# Side-chain replacements in a minibinder against a Prevotellaceae pyrophosphokinase

The target was 2-amino-4-hydroxy-6-hydroxymethyldihydropteridine pyrophosphokinase from Prevotellaceae.

Target sequence: MKVHEVIISLASNENQEANMAKAREQLTQLMVEVHFTSAIWTEPVNTSRKEPYLNQLCKGTTTFGEGLLCEVLKETEKRLGRTRNEDGIVAIDLDLLQYDDQRHHLRDWSRDYVKNLLNEL

Starting binder sequence: MNRLKRKFKAFLAKVNNDPDREITKKNMRALVYGFVLVLELSLQGREPSDEELRATWRELFKDDPEAGEALFAEFEALTDEETERVLN

Folding the sequences together gives this model.
């Protein structure tokens, strides 16, 4: 099977350390190999919710095609955020930033905290 | 638990990577849902009984039971040797 390199962004603004830990465990079970950056706090932008975000990146490898991986990440978000509120509460977001040579969420790549965390990979 | 997780992971990869496979998006999402459920059980140190697995599978495919049964038969037929070959 061909192995693909990926970068995934993890973010949470509710029960942040516990939810981030659960997400790291799920990604570790999902991936062939995985490396996590440090987790850093950022302030919410333009929102009524004042809770800060905890952010982290994951560099990993997978045998899954990109579409399948995205579906698995979406389902993982749903299961981890089972009791979520719609008022800006993010139990966990799992965003595929890169799959092999293809980048996604291009605005995120320019953010200072993302650049800093990428240097740890 | 690791055995079920690895078998499901291999099965999902096999289905996804088969260019000749005819599978609806709905049925593929049902497989993905089942796989994530197995990952969650694995983290809890739980393994479903054969009865629980089959019951959950039928629920996942309740809108397309013929496809669900065919996929389950194929899933059950996947051997440990085939599983490791797909994953390695």
């Amino acid at each position: 099977m061909k192995v693909h390199e990926v970068i995934i962004s993890l973010a949470s603004n509710e029960n942040q350390e516990a939810n981030m830990a659960k997400a790291r465990e799920q990604l570790t079970q999902l991936m062939v190999e995985v490396h996590f950056t440090s987790a850093i706090w950022t302030e919410p932008v333009n929102t009524s919710r004042k809770e800060p975000y905890l952010n982290q990146l994951c560099k990993g490898t997978t045998t899954f095609g990109e579409g399948l991986l995205c579906e698995v990440l979406k389902e993982t978000e749903k299961r981890l955020g089972r009791t979520r509120n719609e008022d800006g509460i993010v139990a966990i977001d799992l965003d595929l930033l890169q799959y092999d040579d293809q980048r996604h969420h291009l605005r995120d790549w320019s953010r200072d905290y993302v650049k800093n965390l990428l240097n740890e990979l | 638990m690791n055995r079920l997780k690895r078998k499901f992971k291999a099965f999902l990869a096999k289905v996804n990577n088969d260019p000749d496979r005819e599978i609806t998006k709905k049925n593929m999402r049902a497989l993905v849902y089942g796989f994530v459920l197995v990952l969650e059980l694995s983290l809890q140190g739980r393994e479903p009984s054969d009865e629980e697995l089959r019951a959950t599978w039928r629920e996942l495919f309740k809108d397309d039971p013929e496809a669900g049964e065919a996929l389950f038969a194929e899933f059950e037929a996947l051997t440990d040797e085939e599983t490791e070959r797909v994953l390695n």

All structures and binding changes described here were computed predictions, and none was measured.

## 1. F35->D and L43->K

The starting binder served as the first template, the design against which a variant was judged. F35->D and L43->K altered its helix 2, where F35 lay against target L30 and F64, and L43 against target E25, Q26 and Q29. The predicted effect of the pair was much weaker binding. The variant could not be placed reliably on the target. Burying a charge where a hydrophobic side chain had packed was probably costly, although neither replacement was tested alone.

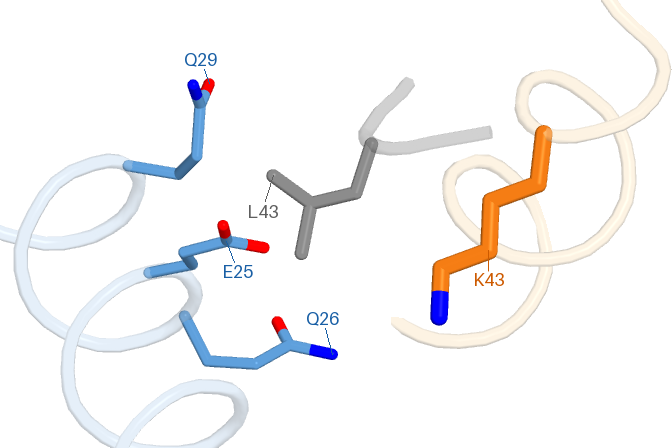
Binder L43->K, superposed on the template's pose, with the old side chain in gray, the new one in orange and target E25, Q26 and Q29 in blue. These views use one predicted model apiece and draw its polar contacts as dashes; the text counts only contacts that most of the models share.

## 2. V36->Y

V36->Y replaced a valine on binder helix 2 that rested against target E75 and R79. As a variant of the template, it was predicted to be a far weaker binder. No dependable model of the complex emerged. Valine is compact, and the much larger tyrosine probably found no room against the facing target helix.

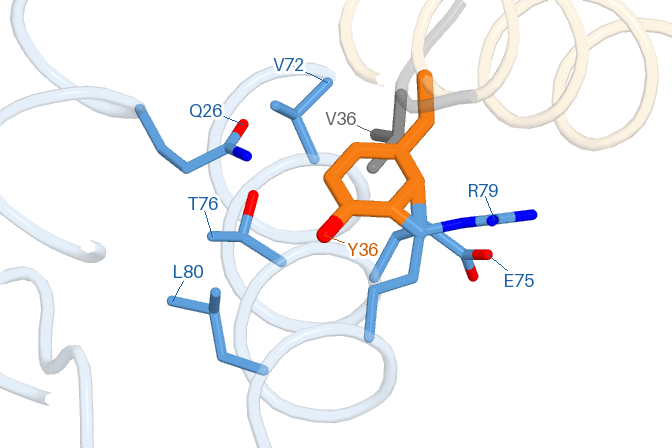
Binder V36->Y among target Q26, V72, E75, T76, R79 and L80.

## 3. A13->Y

A13->Y changed an alanine on binder helix 1 that only grazed target M1. With the template as reference, predicted affinity decreased. The binding mode was uncertain, so contacts offered no explanation. A long, rigid ring with a polar tip may have been the wrong shape for the available space.

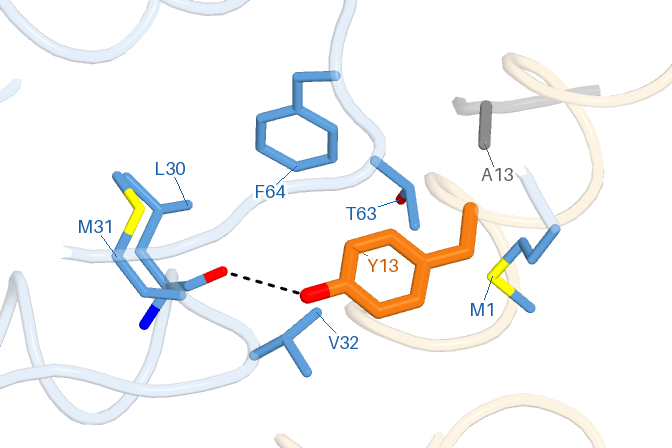
Binder A13->Y near target M1, L30, T63 and F64.

## 4. R29->Y and V36->L

R29->Y and V36->L were combined on helix 2. Binder R29 had formed a salt bridge with target E71, while binder V36 touched target E75 and R79. Predicted affinity for this variant was classed as severely compromised. Its position on the target was unresolved, and the two effects could not be separated. Tyrosine could not keep the salt bridge, but the result with V36->Y suggested that the extra bulk of leucine might also be responsible.

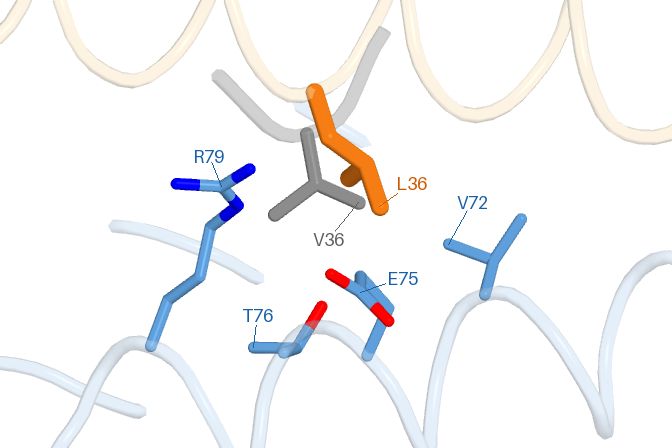
Binder V36->L with target V72, E75, T76 and R79.

## 5. V32->H

V32->H replaced a valine on binder helix 2 that sat against target E71 and V72. What this did to modelled binding was to weaken it greatly. No trustworthy arrangement of the two proteins was obtained. Histidine is larger and more polar than valine, and presumably suited a close contact with the nonpolar target V72 poorly.

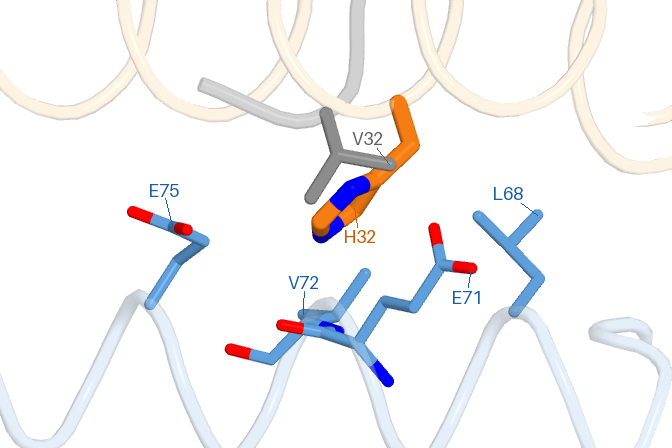
Binder V32->H beside target L68, E71, V72 and E75.

## 6. R29->H

R29->H changed only the binder arginine that paired with target E71. The predicted effect was that binding became neither appreciably stronger nor weaker, and the template was kept. Binder H29 made a hydrogen bond to target E71. Elsewhere, binder L12 and F35 gained contacts with target F64 and V72, respectively, and binder N17 bonded to the backbone of target T63. The salt bridge thus appeared replaceable, which cast further suspicion on V36->L in variant 4 without showing that tyrosine at position 29 was harmless.

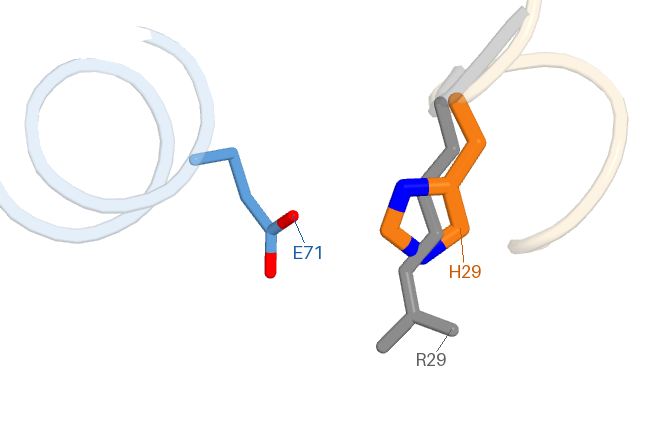
Binder R29->H opposite target E71.

## 7. Y33->K

Y33->K replaced a tyrosine on binder helix 2 that leaned on target E75 and hydrogen-bonded to target R79. This variant was predicted to be a far stronger binder, and it became the template. Binder K33 kept the contact with target E75 but not the bond to R79, while binder L12, V32 and F35 gained packing against target F64, E75 and V72, respectively. A flexible, positive side chain plausibly suited the acidic E75 better than a bulky ring, although no salt bridge was modelled. The gains at binder L12 and F35 had also appeared in variant 6, so they were unlikely to explain the improvement alone.

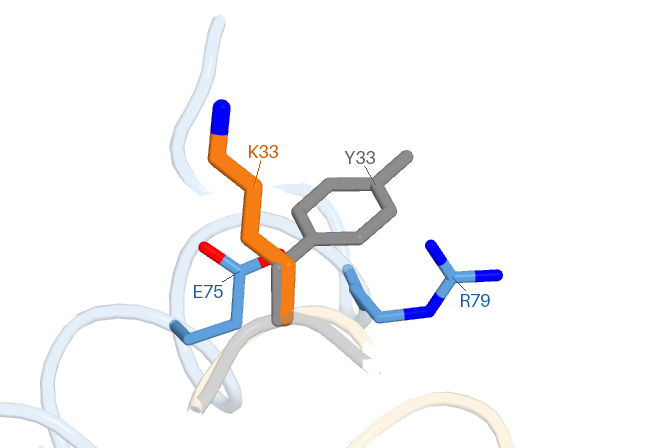
Binder Y33->K with target E75 and R79.

## 8. V36->Q

V36->Q was made in the template carrying K33, where binder V36 still met target E75 and R79. Relative to that template, computed affinity fell steeply. The bound geometry could not be established. Glutamine is longer than valine and carries an amide that is costly to bury without partners. Together with the tyrosine and leucine variants, it pointed to a tightly limited space.

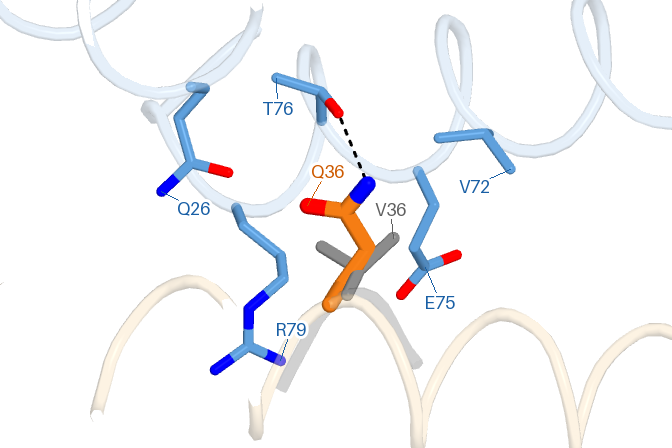
Binder V36->Q among target Q26, V72, E75, T76 and R79.

## 9. V36->A and S42->N

V36->A was paired with S42->N, further along helix 2. Binder V36 had packed against target E75 and R79, whereas binder S42 scarcely reached target Q29. The predicted affinity was classed as compromised, and neither replacement was retained. Binder A36 made only marginal contact with target E75 and R79, although binder L37 now met R79. Binder N42 touched and hydrogen-bonded to target Q29, but binder K5 and L43 lost their contacts with that residue. Alanine probably underfilled the valine's space, though the rearrangement around Q29 may also have contributed.

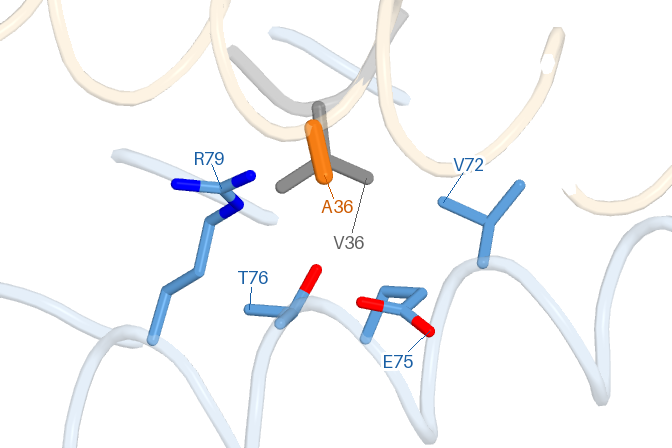
Binder V36->A facing target V72, E75, T76 and R79.

## 10. M28->W and K33->N

M28->W and K33->N altered two residues of binder helix 2, which contacted target L68 and E75, respectively. What the pair did to predicted binding was to weaken it severely. The complex was too uncertain for new contacts to be assigned. Tryptophan may have crowded target L68, or asparagine may have lacked the reach and charge of lysine near target E75; this variant could not distinguish the two.

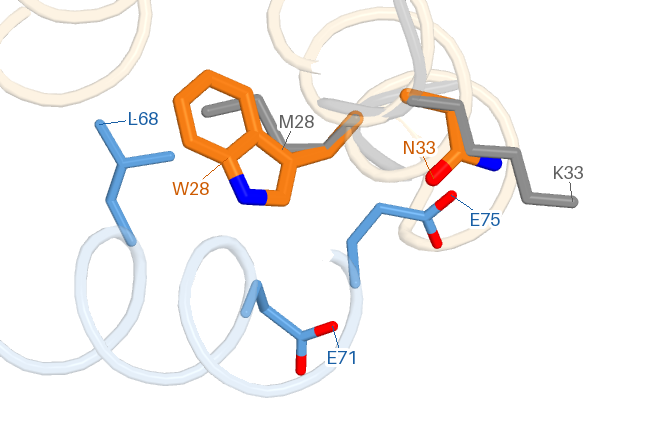
Binder M28->W and K33->N, superposed on the template's pose, with target L68, E71 and E75.

## 11. L37->K and S42->R

L37->K and S42->R changed two lightly engaged residues of helix 2: binder L37 just brushed target R79, and binder S42 did the same to target Q29. The expected effect was stronger binding, and both replacements entered the template.

Binder K37 packed against target R79, and binder R42 hydrogen-bonded to target Q29. The backbone of binder L39 also bonded to Q29, binder K5 shifted its bond to the backbone of Q29, and binder V36 gained contact with target T76. The longer side chains probably spanned gaps that the originals had left, with lysine perhaps offering its hydrocarbon stem to the like-charged R79. The share due to each replacement was unknown.

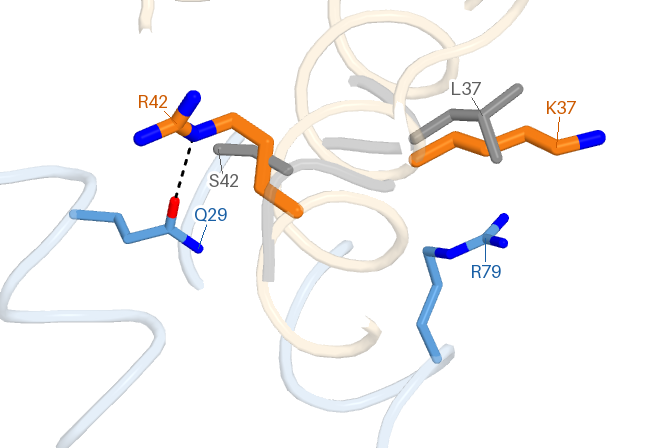
Binder S42->R and L37->K with target Q29 and R79.

## 12. K9->I and L39->F

K9->I on helix 1 accompanied L39->F on helix 2. Binder K9 had bonded to the backbone of target L30 and lain against target F64, while binder L39 met target Q29 through packing and a backbone hydrogen bond. As a variant of the template, the pair was modelled as a far weaker binder.

Both hydrogen bonds disappeared, although binder I9 still touched target F64 and binder F39 touched target Q29 and L30. Binder V32, V36 and R42 lost contacts with target E71, T76 and Q29, respectively, and the charge of binder K37 came close to that of target R79. New contacts from the binder to target Q26 and M1 did not compensate. The phenyl ring may have displaced helix 2, but its effect was not isolated.

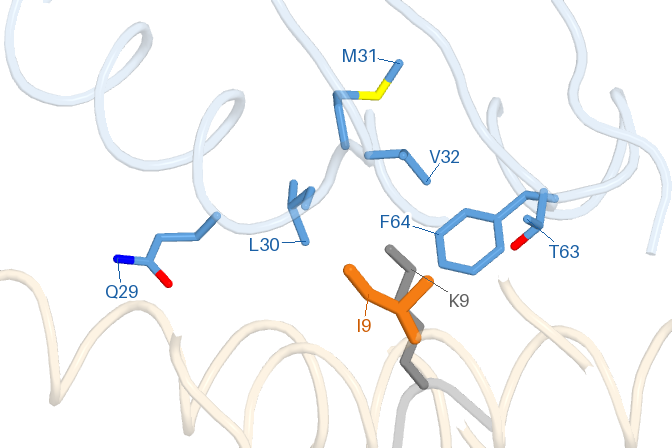
Binder K9->I near target Q29, L30, T63 and F64.

## 13. K37->I

K37->I replaced the binder lysine that lay along target R79. Predicted affinity decreased relative to the template, so lysine stayed. Binder I37 hardly reached R79, and both the contact of binder V36 with target T76 and the backbone bond of binder L39 to target Q29 were lost. Isoleucine thus resembled the earlier leucine, suggesting that reach mattered more than hydrophobicity here and that K37 had contributed to variant 11.

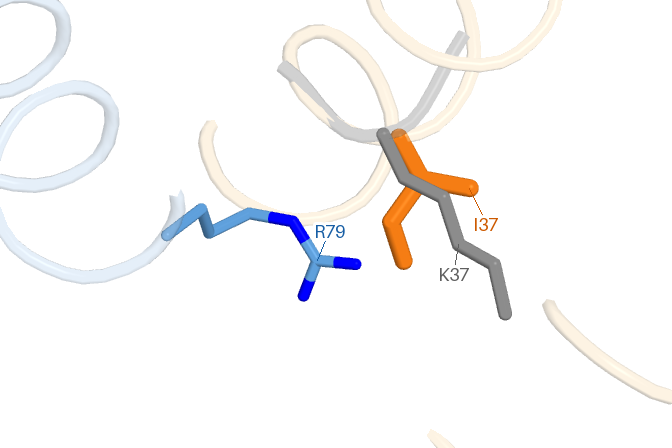
Binder K37->I beside target R79.

## 14. K33->R and E40->K

K33->R and E40->K were made together on helix 2. Binder K33 had touched target E75, and binder E40 had packed against target R79 and formed salt bridges with target R79 and R82. Modelled affinity was classed as compromised. Binder R33 kept the E75 contact, while binder K40 touched R79 and bonded to its backbone. The salt bridges were gone, as was the backbone bond from binder L39 to target Q29. Charge reversal beside the target arginines was the likelier cause, although a cost from R33 could not be excluded.

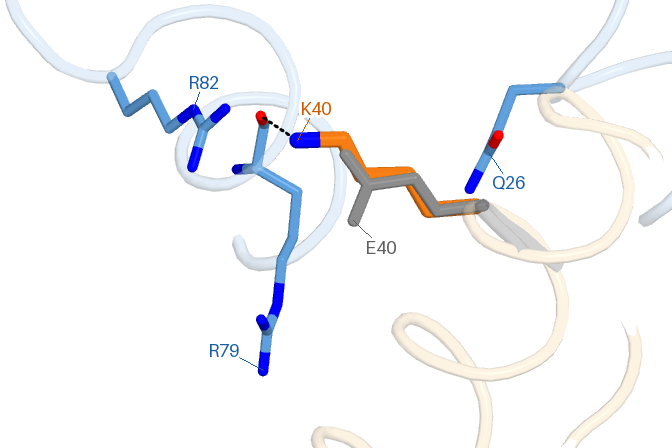
Binder E40->K with target Q26, R79 and R82.

## 15. K9->Y

K9->Y replaced the binder lysine that bonded to the backbone of target L30 and rested on target F64. What it did to computed binding was to leave it essentially as it was, and it was not carried forward. Binder Y9 packed against target L30 and F64 and hydrogen-bonded to target T63, while binder V86 on helix 5 met target M1. The new contacts may have balanced the lost bond, or the position may simply have contributed little.

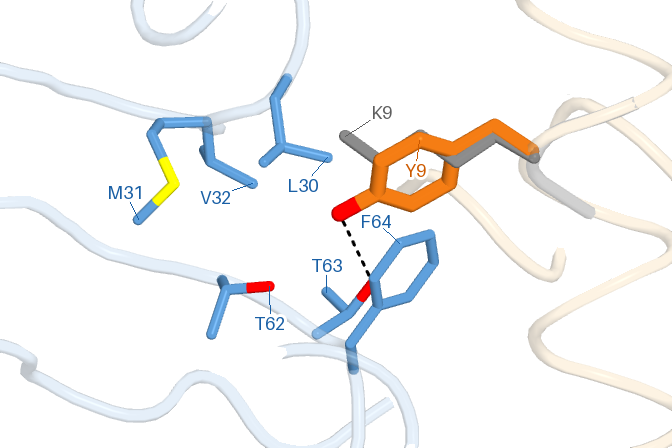
Binder K9->Y near target L30, T63 and F64.

## 16. A13->L

A13->L changed the alanine on binder helix 1 that made only glancing contact with target M1. The predicted effect was that binding became stronger, and this variant became the template. Binder L13 packed against target F64, while binder K9 lost its bond to the backbone of target L30. Leucine probably covered hydrophobic surface beyond the reach of alanine, with a shape easier to accommodate than the tyrosine tried on the starting template.

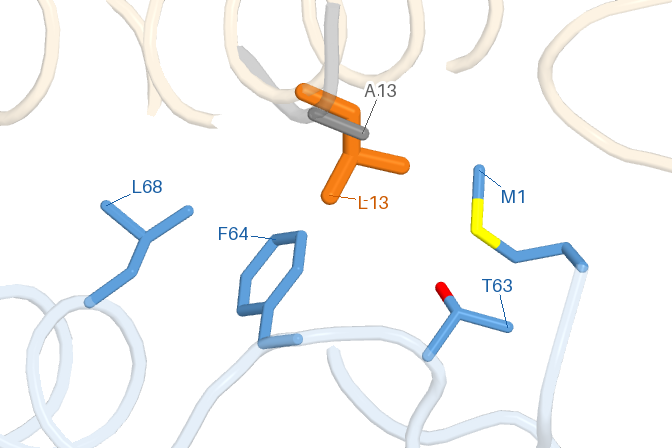
Binder A13->L with target M1, T63, F64 and L68.

## 17. K9->S

K9->S shortened a binder lysine whose remaining contact was with target F64. This variant was predicted to be about as effective a binder as the template, which was retained. Binder S9 still touched F64. Binder L12 moved its contact from target L68 to F64, and binder L13 and F35 gained contacts with target T63 and V72, respectively. Tolerance of both serine and tyrosine suggested that position 9 was permissive, making L39->F the more probable source of the loss in variant 12.

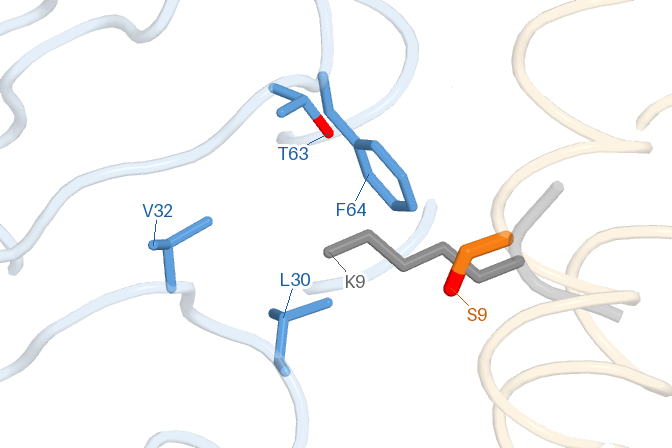
Binder K9->S near target L30, V32, T63 and F64.

## The resulting design and the target's preferences

The best design overall was variant 16, which carried A13->L, Y33->K, L37->K and S42->R. It was predicted to bind far more strongly than the starting binder, through a confidently modelled interface.

Final binder sequence: MNRLKRKFKAFLLKVNNDPDREITKKNMRALVKGFVKVLELRLQGREPSDEELRATWRELFKDDPEAGEALFAEFEALTDEETERVLN

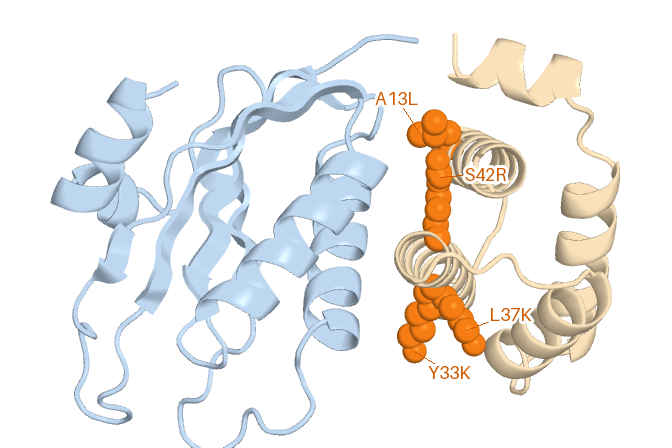
The whole final complex, with the target in pale blue, the binder in pale orange and side chains that differ from the start as orange spheres.

The predictions favored an interface carried by binder helix 2, with compact valines at positions 32 and 36 against the target helix spanning E71 to R79. Binder F35 covered target L30 and F64, and binder L39 and L43 packed around target Q29, although these three were only changed in paired replacements. On binder helix 1, leucine at position 13 suited target F64.

Around this nonpolar center, the predictions favored charged binder side chains: lysine at 33 beside target E75, lysine at 37 and glutamate at 40 against target R79, and arginine at 42 reaching target Q29. The evidence for positions 40 and 42 again came from pairs. Binder position 9 accepted tyrosine or serine, and position 29 accepted histidine. The predictions argued against larger or polar side chains at binder positions 32 and 36, tyrosine at 13 or 33, and isoleucine at 37. Less certainly, they disfavored alanine at 36, charges at 35 and 43, aromatic bulk at 28 and 39, and a positive charge at 40 facing the target's arginines.